A binding site built largely from β-strands poses a mixed chemical problem: backbone groups need hydrogen-bond partners, while the side chains around them range from greasy to charged. Such a site, with a short helical stretch alongside, was the subject here, on the bacterial phenol hydroxylase P2 protein. The binder was a nanobody. All structures were computed, and effects on binding were estimated from those models rather than measured.

The target sequence was: MSNVFIAFQANEESRSVVEAILADNPNAVATESPGMVKIDAPGHLTINRRSIEDRIGMKFDLQQIHINLITLSGYIDEDDEQFTLSWKH

The starting nanobody was: QVQLVESGGGPVEAGGSLRLSCAASGRRPRVYVMAWFRQAPGKEREFLSVLWMVNNRTSIADSVKGRFTMSRDPAKITVYLQMNGLKPEDTAVYYCAAGNFVNEDVDEILGAPFDWGQGTQVTVSS

A model of the two together, with the target as the first chain:
């Protein structure tokens, strides 16, 4: 199964999102480059709104992950609570 | 499901130009790829162009490269197809398509399911 991936601009806003992703996806691997962080996971990756909120101590609109988004790969399934990348469709 | 509305088609003289527009609407807030296809009577639907909404990268089919360009409105989920140097063989119904998937390989994108617009007619006279 191919990796899915998502990459963000590396800044203060995206740091909490990246930390939440790594906590919720134990098979995911983050790779840092100047100004960017890329997260790879085998076949499936989930971003949970609640995990982000717990880290920042305030409400978070999951659509805000797009602000710092550089690129991604996979089929996207999203609602108010979760953003999921996968190759299983 | 996303709803797609194409506009900008119509009659045009050979050598002329048209700009097609496609606006996406509906309950879903984002579309990750948008594409243009066309279908002439009695022919199979032909891929023309795709745009990756996240990074604005585009790919254009060889058959129209140099004449057609795809772009987007940065403020809306709207894409355009600029068609220059139009020929009678460009006469077709032009379709907008949208998808919730991303792959760097165009062939993988073309194999995935799209939502389709109703199409807009382009007729090129000599």
């Amino acid at each position: 199964m191919s990796n899915v991936f998502i990459a963000f601009q590396a800044n203060e806003e995206s740091r909490s999102v990246v930390e939440a992703i790594l906590a919720d996806n134990p098979n995911a691997v983050a790779t840092e480059s100047p100004g960017m962080v890329k997260i790879d996971a085998p076949g499936h990756l989930t971003i949970n709104r609640r995990s982000i909120e717990d880290r920042i101590g305030m409400k978070f609109d999951l659509q805000q992950i797009h602000i710092n988004l550089i690129t991604l790969s996979g089929y996207i399934d999203e609602d108010d609570e979760q953003f999921t990348l996968s190759w299983k469709h | 499901q996303v709803q797609l509305v194409e506009s900008g088609g119509g009659p045009v003289e050979a050598g002329g130009s048209l700009r097609l527009s496609c606006a996406a609407s509906g309950r879903r807030p984002r579309v990750y790829v948008m594409a243009w296809f066309r279908q002439a009577p009695g022919k199979e639907r032909e891929f023309l162009s795709v745009l990756w909404m996240v990074n604005n990268r585009t790919s254009i089919a060889d058959s129209v490269k140099g004449r057609f360009t795809m772009s987007r409105d940065p403020a809306k989920i709207t894409v355009y197809l600029q068609m220059n140097g139009l020929k009678p063989e460009d006469t077709a119904v032009y379709y907008c398509a949208a998808g919730n998937f991303v792959n760097e390989d165009v062939d993988e994108i073309l194999g995935a399911p799209f939502d389709w617009g109703q199409g807009t007619q382009v007729t090129v006279s000599s």

Residues are numbered sequentially along each chain, not by an antibody convention. Initially, the binder's CDR1 met the target's Q63, H66 and E78, CDR2 touched L69, and CDR3 ran along G74 to I76. Each variant was built on and compared with the reference, the best design up to that point. Replacements always refer to the nanobody.

Y32F in CDR1, combined with F101Y in CDR3, was expected to reduce affinity sharply. Y32 had hydrogen-bonded to the target's H66 and E78 and lain against L72 and I76, while F101 rested on Y75. With one hydroxyl removed and another added, no reliable binding pose emerged, and neither replacement could be blamed separately.

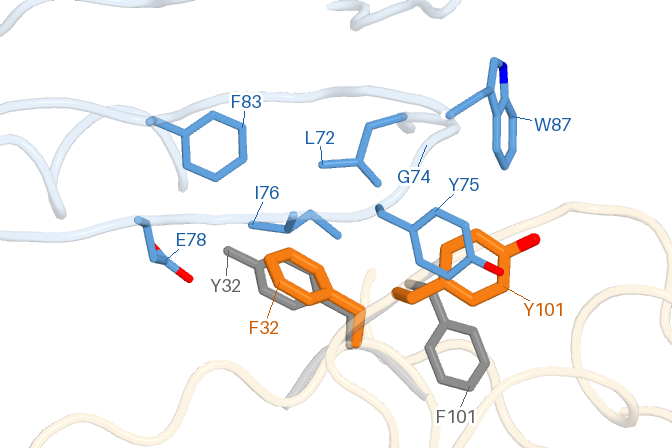
Y32F and F101Y overlaid on the earlier pose near Y75, I76 and E78, with old side chains gray, new ones orange and target residues blue. Only one of the repeated predictions is pictured each time, with dashes for its possible hydrogen bonds; the description keeps to bonds found in a majority of the models.

A large loss of affinity was also predicted for Y32D with N100G. Aspartate removed the ring and would bring a negative charge near the target's E78. In CDR3, N100 had paired backbone to backbone with I76, a bond that glycine permits but might loosen through flexibility. The complex could not be modelled with confidence, leaving both explanations tentative.

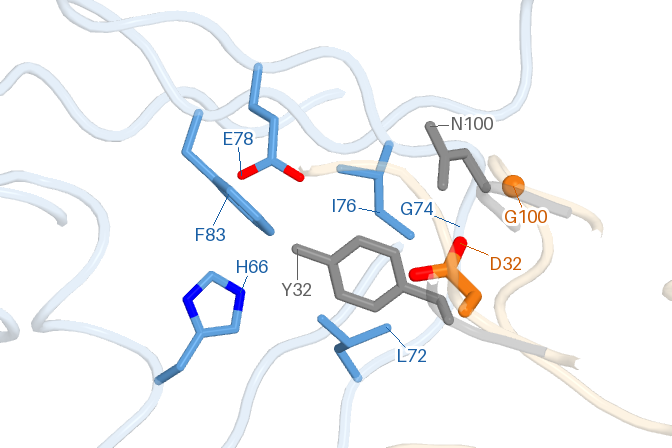
Y32D and N100G overlaid on the earlier pose near target H66, I76 and E78.

R28F, in CDR1, was expected to weaken binding. The arginine had only grazed the target's E78, but phenylalanine made no lasting contact, and the binder's P113 left H89. A positive charge probably suited this acidic neighbour better than a ring.

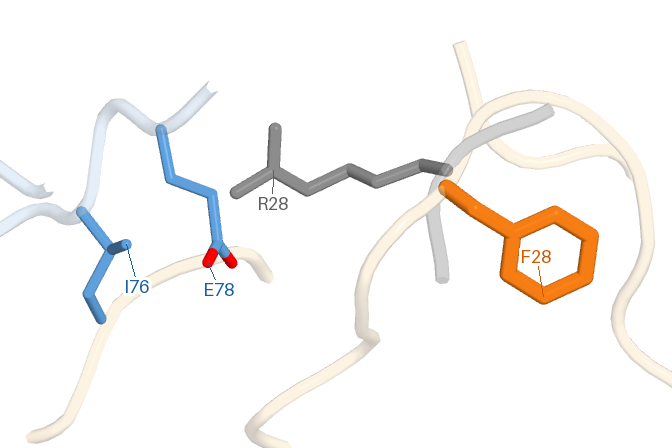
R28F beside target I76 and E78.

With Y32R alone, expected affinity fell steeply. No dependable pose replaced the one in which tyrosine had engaged the target's H66, L72, I76 and E78. A charge complementary to E78 apparently could not substitute for a flat ring with a polar tip.

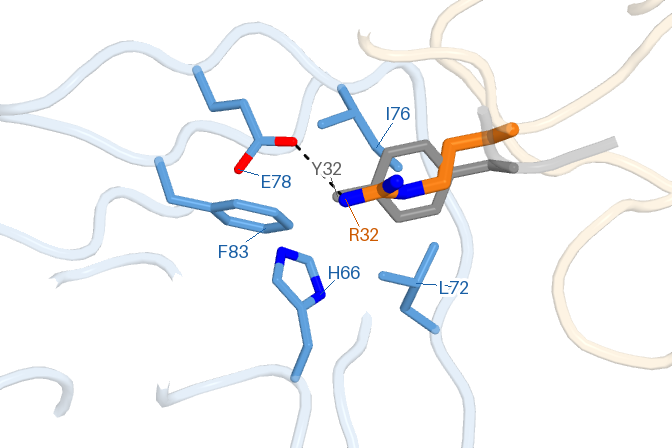
Y32R with target H66, L72, I76 and E78.

The CDR1 replacement R30Y was expected to enhance affinity and gave a new reference. Tyrosine still lay against the target's H66 but gave up the arginine's hydrogen bonds to Q63 and H66, and the binder's A112 and P113 lost contacts with Y75 and H89, respectively. These losses did not explain the gain.

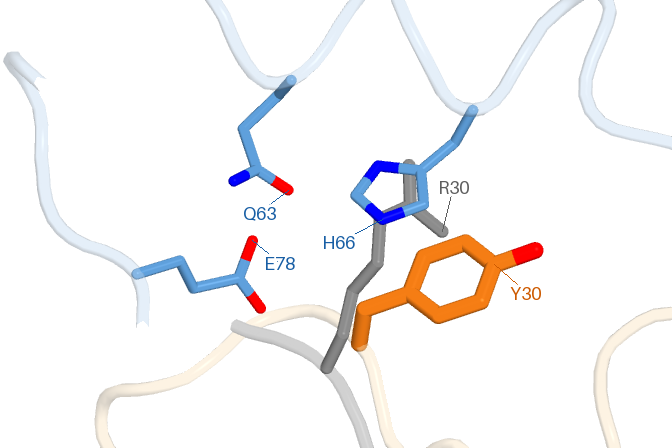
R30Y near target Q63, H66 and E78.

Pairing N55Y in CDR2 with E104D in CDR3 lowered predicted affinity greatly. N55 had scarcely reached the target's I70 and T71, whereas tyrosine leaned on T71 and hydrogen-bonded to the L72 backbone. However, D104 lost the glutamate's faint contact with F5, and the binder's F101 left W87. New local contacts thus did not guarantee a better interface.

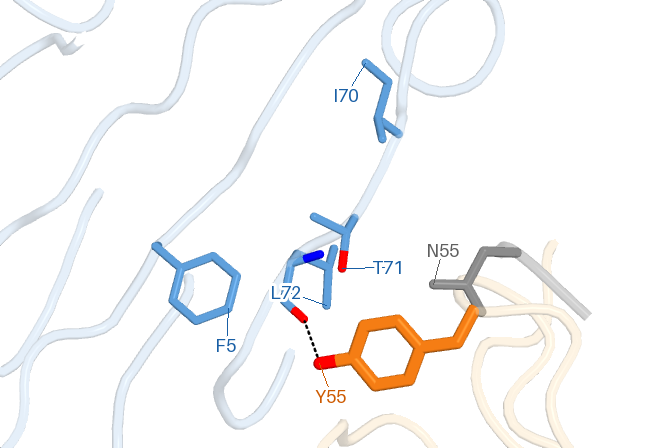
N55Y near target I70, T71 and L72.

V33T with N55Y was likewise expected to reduce affinity, though less severely. Position 33, in CDR1, had no persistent target contact as either residue, and Y55 again rested on T71. The binder's V54, V102 and P113 gained contacts, but Y32 lost its packing on E78 and F101 left G74 and W87, perhaps an unfavourable exchange.

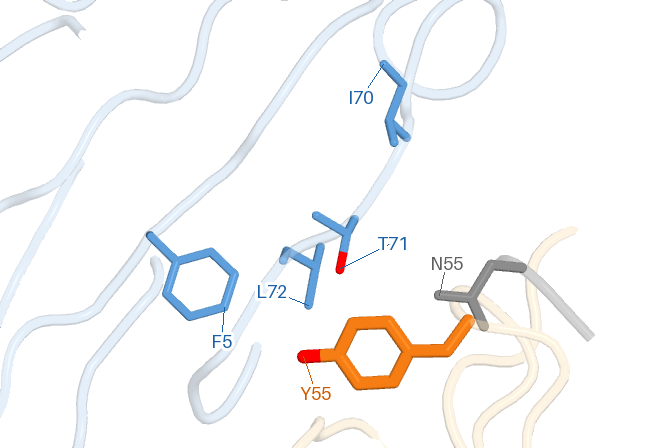
N55Y, in the variant also carrying V33T, near target I70, T71 and L72.

Weaker binding was predicted for G111D in CDR3. Glycine had brushed the target's K88, yet aspartate formed no stable contact despite its opposite charge. The loop may have needed glycine's small size or backbone freedom.

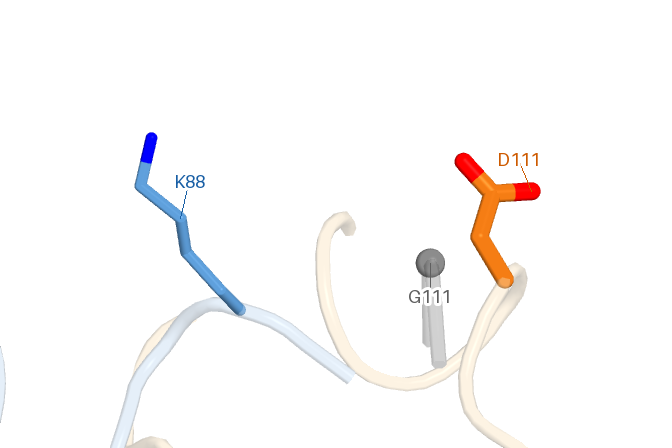
G111D beside target K88.

Y30K together with N103L, in CDR3, was expected to reduce affinity substantially. Lysine touched the target's E78 instead of H66, while leucine packed against Y75 and W87, where asparagine had only skimmed S73 and W87. Meanwhile the binder's Y32 left L72 and F101 left G74 and W87. Either replacement might have displaced these aromatic residues.

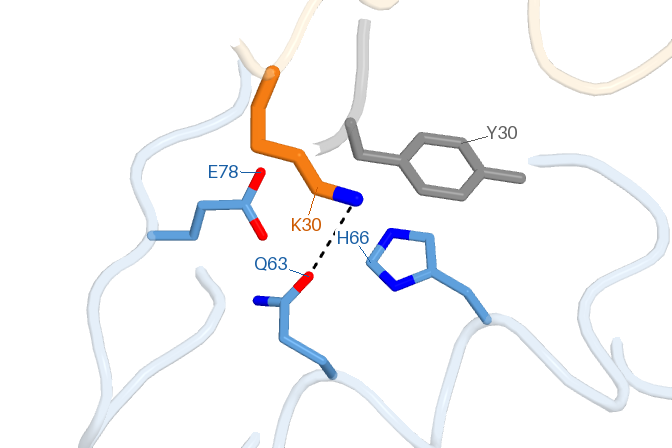
Y30K near target Q63, H66 and E78.

W52R in CDR2, together with E104D, was expected to enhance affinity, and both were carried forward. Neither new side chain held a contact with the target. Elsewhere, the binder's V54 settled on T71, N55 hydrogen-bonded to T71, and N100 gained a hydrogen bond to the I76 backbone. The benefit therefore seemed indirect, possibly through loop positioning, and could not be assigned to either replacement.

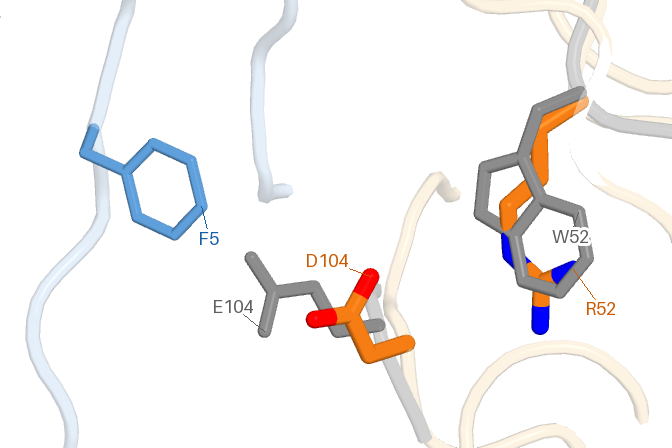
E104D and W52R, with target F5.

For Y32N with F101Q, the prediction was a severe drop in affinity. In the reference, Y32 also reached the target's F83, and F101 covered G74, Y75 and W87. Exchanging both rings for polar amides left no credible pose, plausibly because too little nonpolar surface remained.

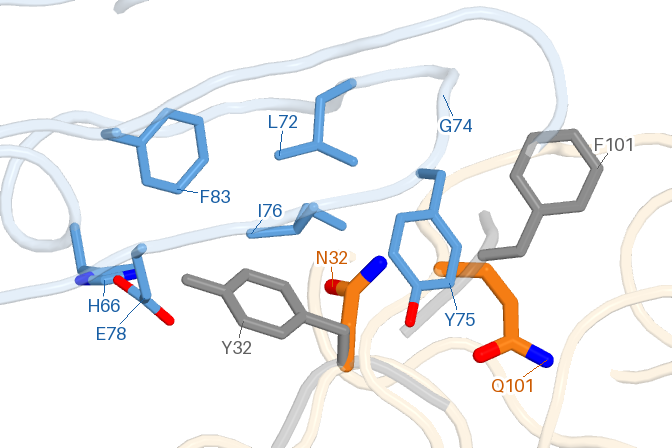
Y32N and F101Q overlaid on the earlier pose near target H66, Y75, E78 and F83.

On its own, N55Y was expected to reduce affinity. Tyrosine kept a hydrogen bond to the target's T71 and added packing there, but the binder's V54 lost T71, Y32 lost L72 and N103 lost W87. The larger residue may have shifted how the nanobody sat.

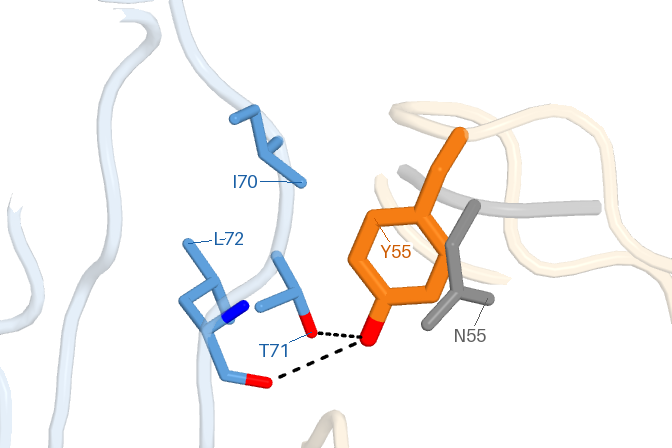
N55Y beside target I70, T71 and L72.

N55R also lowered expected affinity. Arginine lay along the target's I70 and T71 without the asparagine's hydrogen bond, while V54 lost T71 and Y32 lost F83. Since tyrosine had retained that bond and still fared worse, bulk seemed the likelier shared problem.

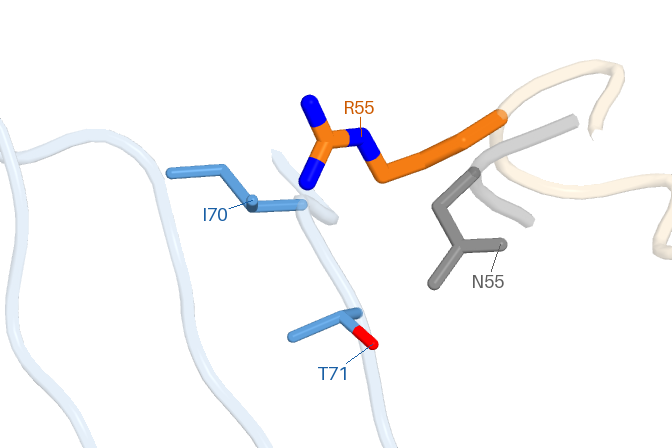
N55R beside target I70 and T71.

The reversion Y30R was expected to enhance affinity and became the reference. Arginine restored the hydrogen bonds to the target's Q63 and H66, although the binder's Y32 lost packing on H66, L72 and F83. Those bonds could account for the gain, but not for tyrosine's earlier advantage. The preference may have depended on W52R and E104D, introduced in between.

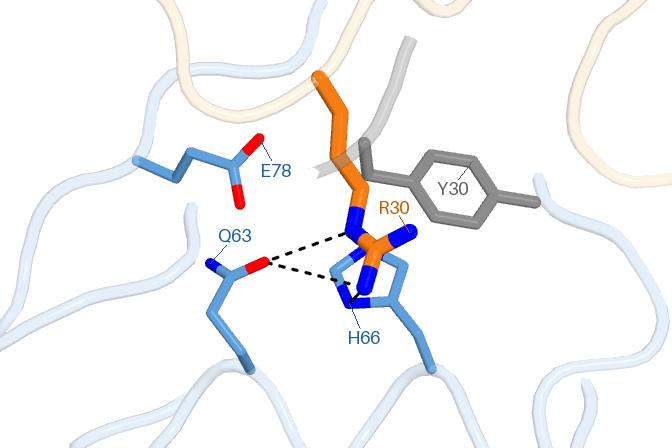
Y30R near target Q63, H66 and E78.

N103R left predicted affinity essentially unchanged and was not retained. Arginine preserved the hydrogen bond that asparagine now made to the target's S73 and added others to S2 and the N3 backbone. However, both position 103 and the binder's E108 ceased to pack on W87, so gains and losses may have cancelled.

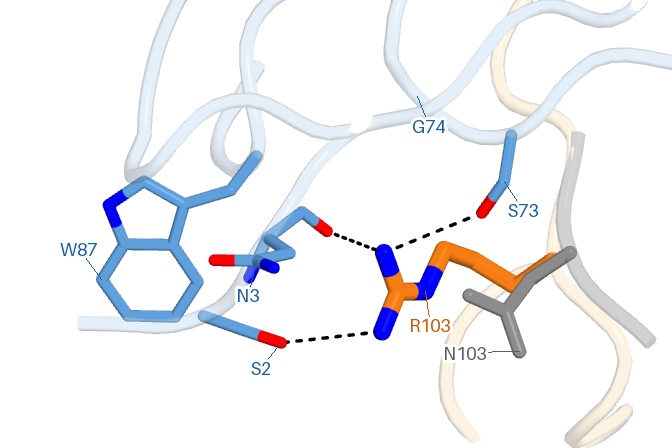
N103R among target S2, N3, S73 and W87.

R30Y combined with F101I was expected to weaken binding greatly. Tyrosine again forfeited the hydrogen bonds to the target's Q63 and H66, and isoleucine kept Y75 and W87 but lost G74. The binder's N100, N103 and E108 also lost contacts, though Y32 and A112 regained some. A branched side chain may have fitted the strand less well than a flat ring, but its effect was not isolated.

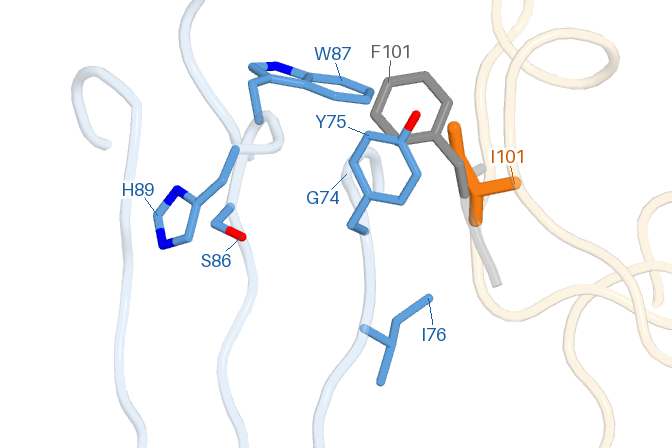
F101I near target G74, Y75 and W87.

Higher affinity was expected from R57K in CDR2 with N100F, and both were kept. Position 57 stayed clear of the target. F100 retained the packing on Y75 and the backbone pairing with I76, losing the asparagine's additional bond to that backbone, while the binder's R28 gained one there. Aromatic contact with Y75 was a plausible benefit, although neither replacement was tested alone.

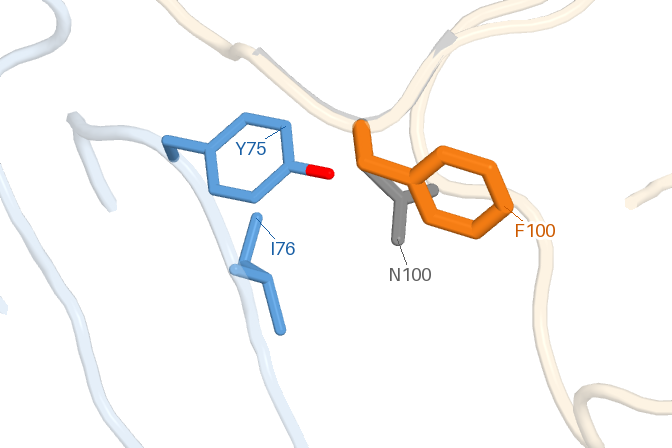
N100F beside target Y75 and I76.

This variant was the best overall, with a confidently modelled interface and a predicted affinity far above that of the start. It differed from the starting nanobody by W52R, R57K, N100F and E104D.

Its sequence was: QVQLVESGGGPVEAGGSLRLSCAASGRRPRVYVMAWFRQAPGKEREFLSVLRMVNNKTSIADSVKGRFTMSRDPAKITVYLQMNGLKPEDTAVYYCAAGFFVNDDVDEILGAPFDWGQGTQVTVSS

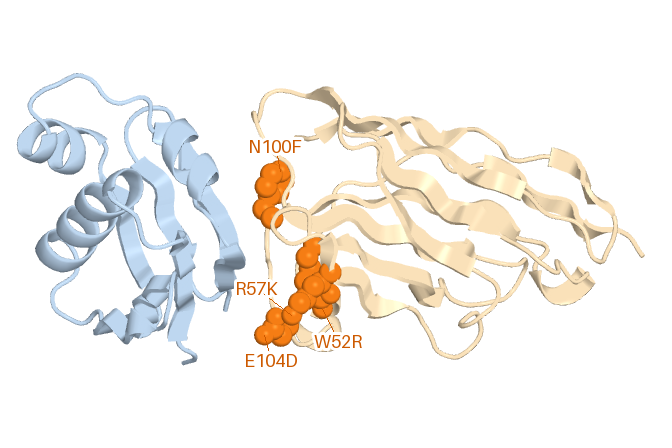
The final complex, with the target pale blue, the binder pale orange and side chains differing from the start as orange spheres.

Overall, the predictions favoured a binder whose CDR3 paired with the target's backbone at G74 and I76, through positions 102 and 100. Phenylalanines at 100 and 101 covered Y75, the latter also reaching W87, while V102 met L72 and a polar residue at 103 bonded to S73. In CDR1, they favoured tyrosine at 32 for H66, I76 and E78, arginine at 28 and, in the final context, arginine at 30 for Q63 and H66. In CDR2, compact asparagine at 55 suited T71. They disfavoured bulk at 55, aspartate at 111 and every variant that replaced Y32 or F101, although F101 was never changed alone. Added contacts were a poor guide whenever they came at the expense of those these two rings already made.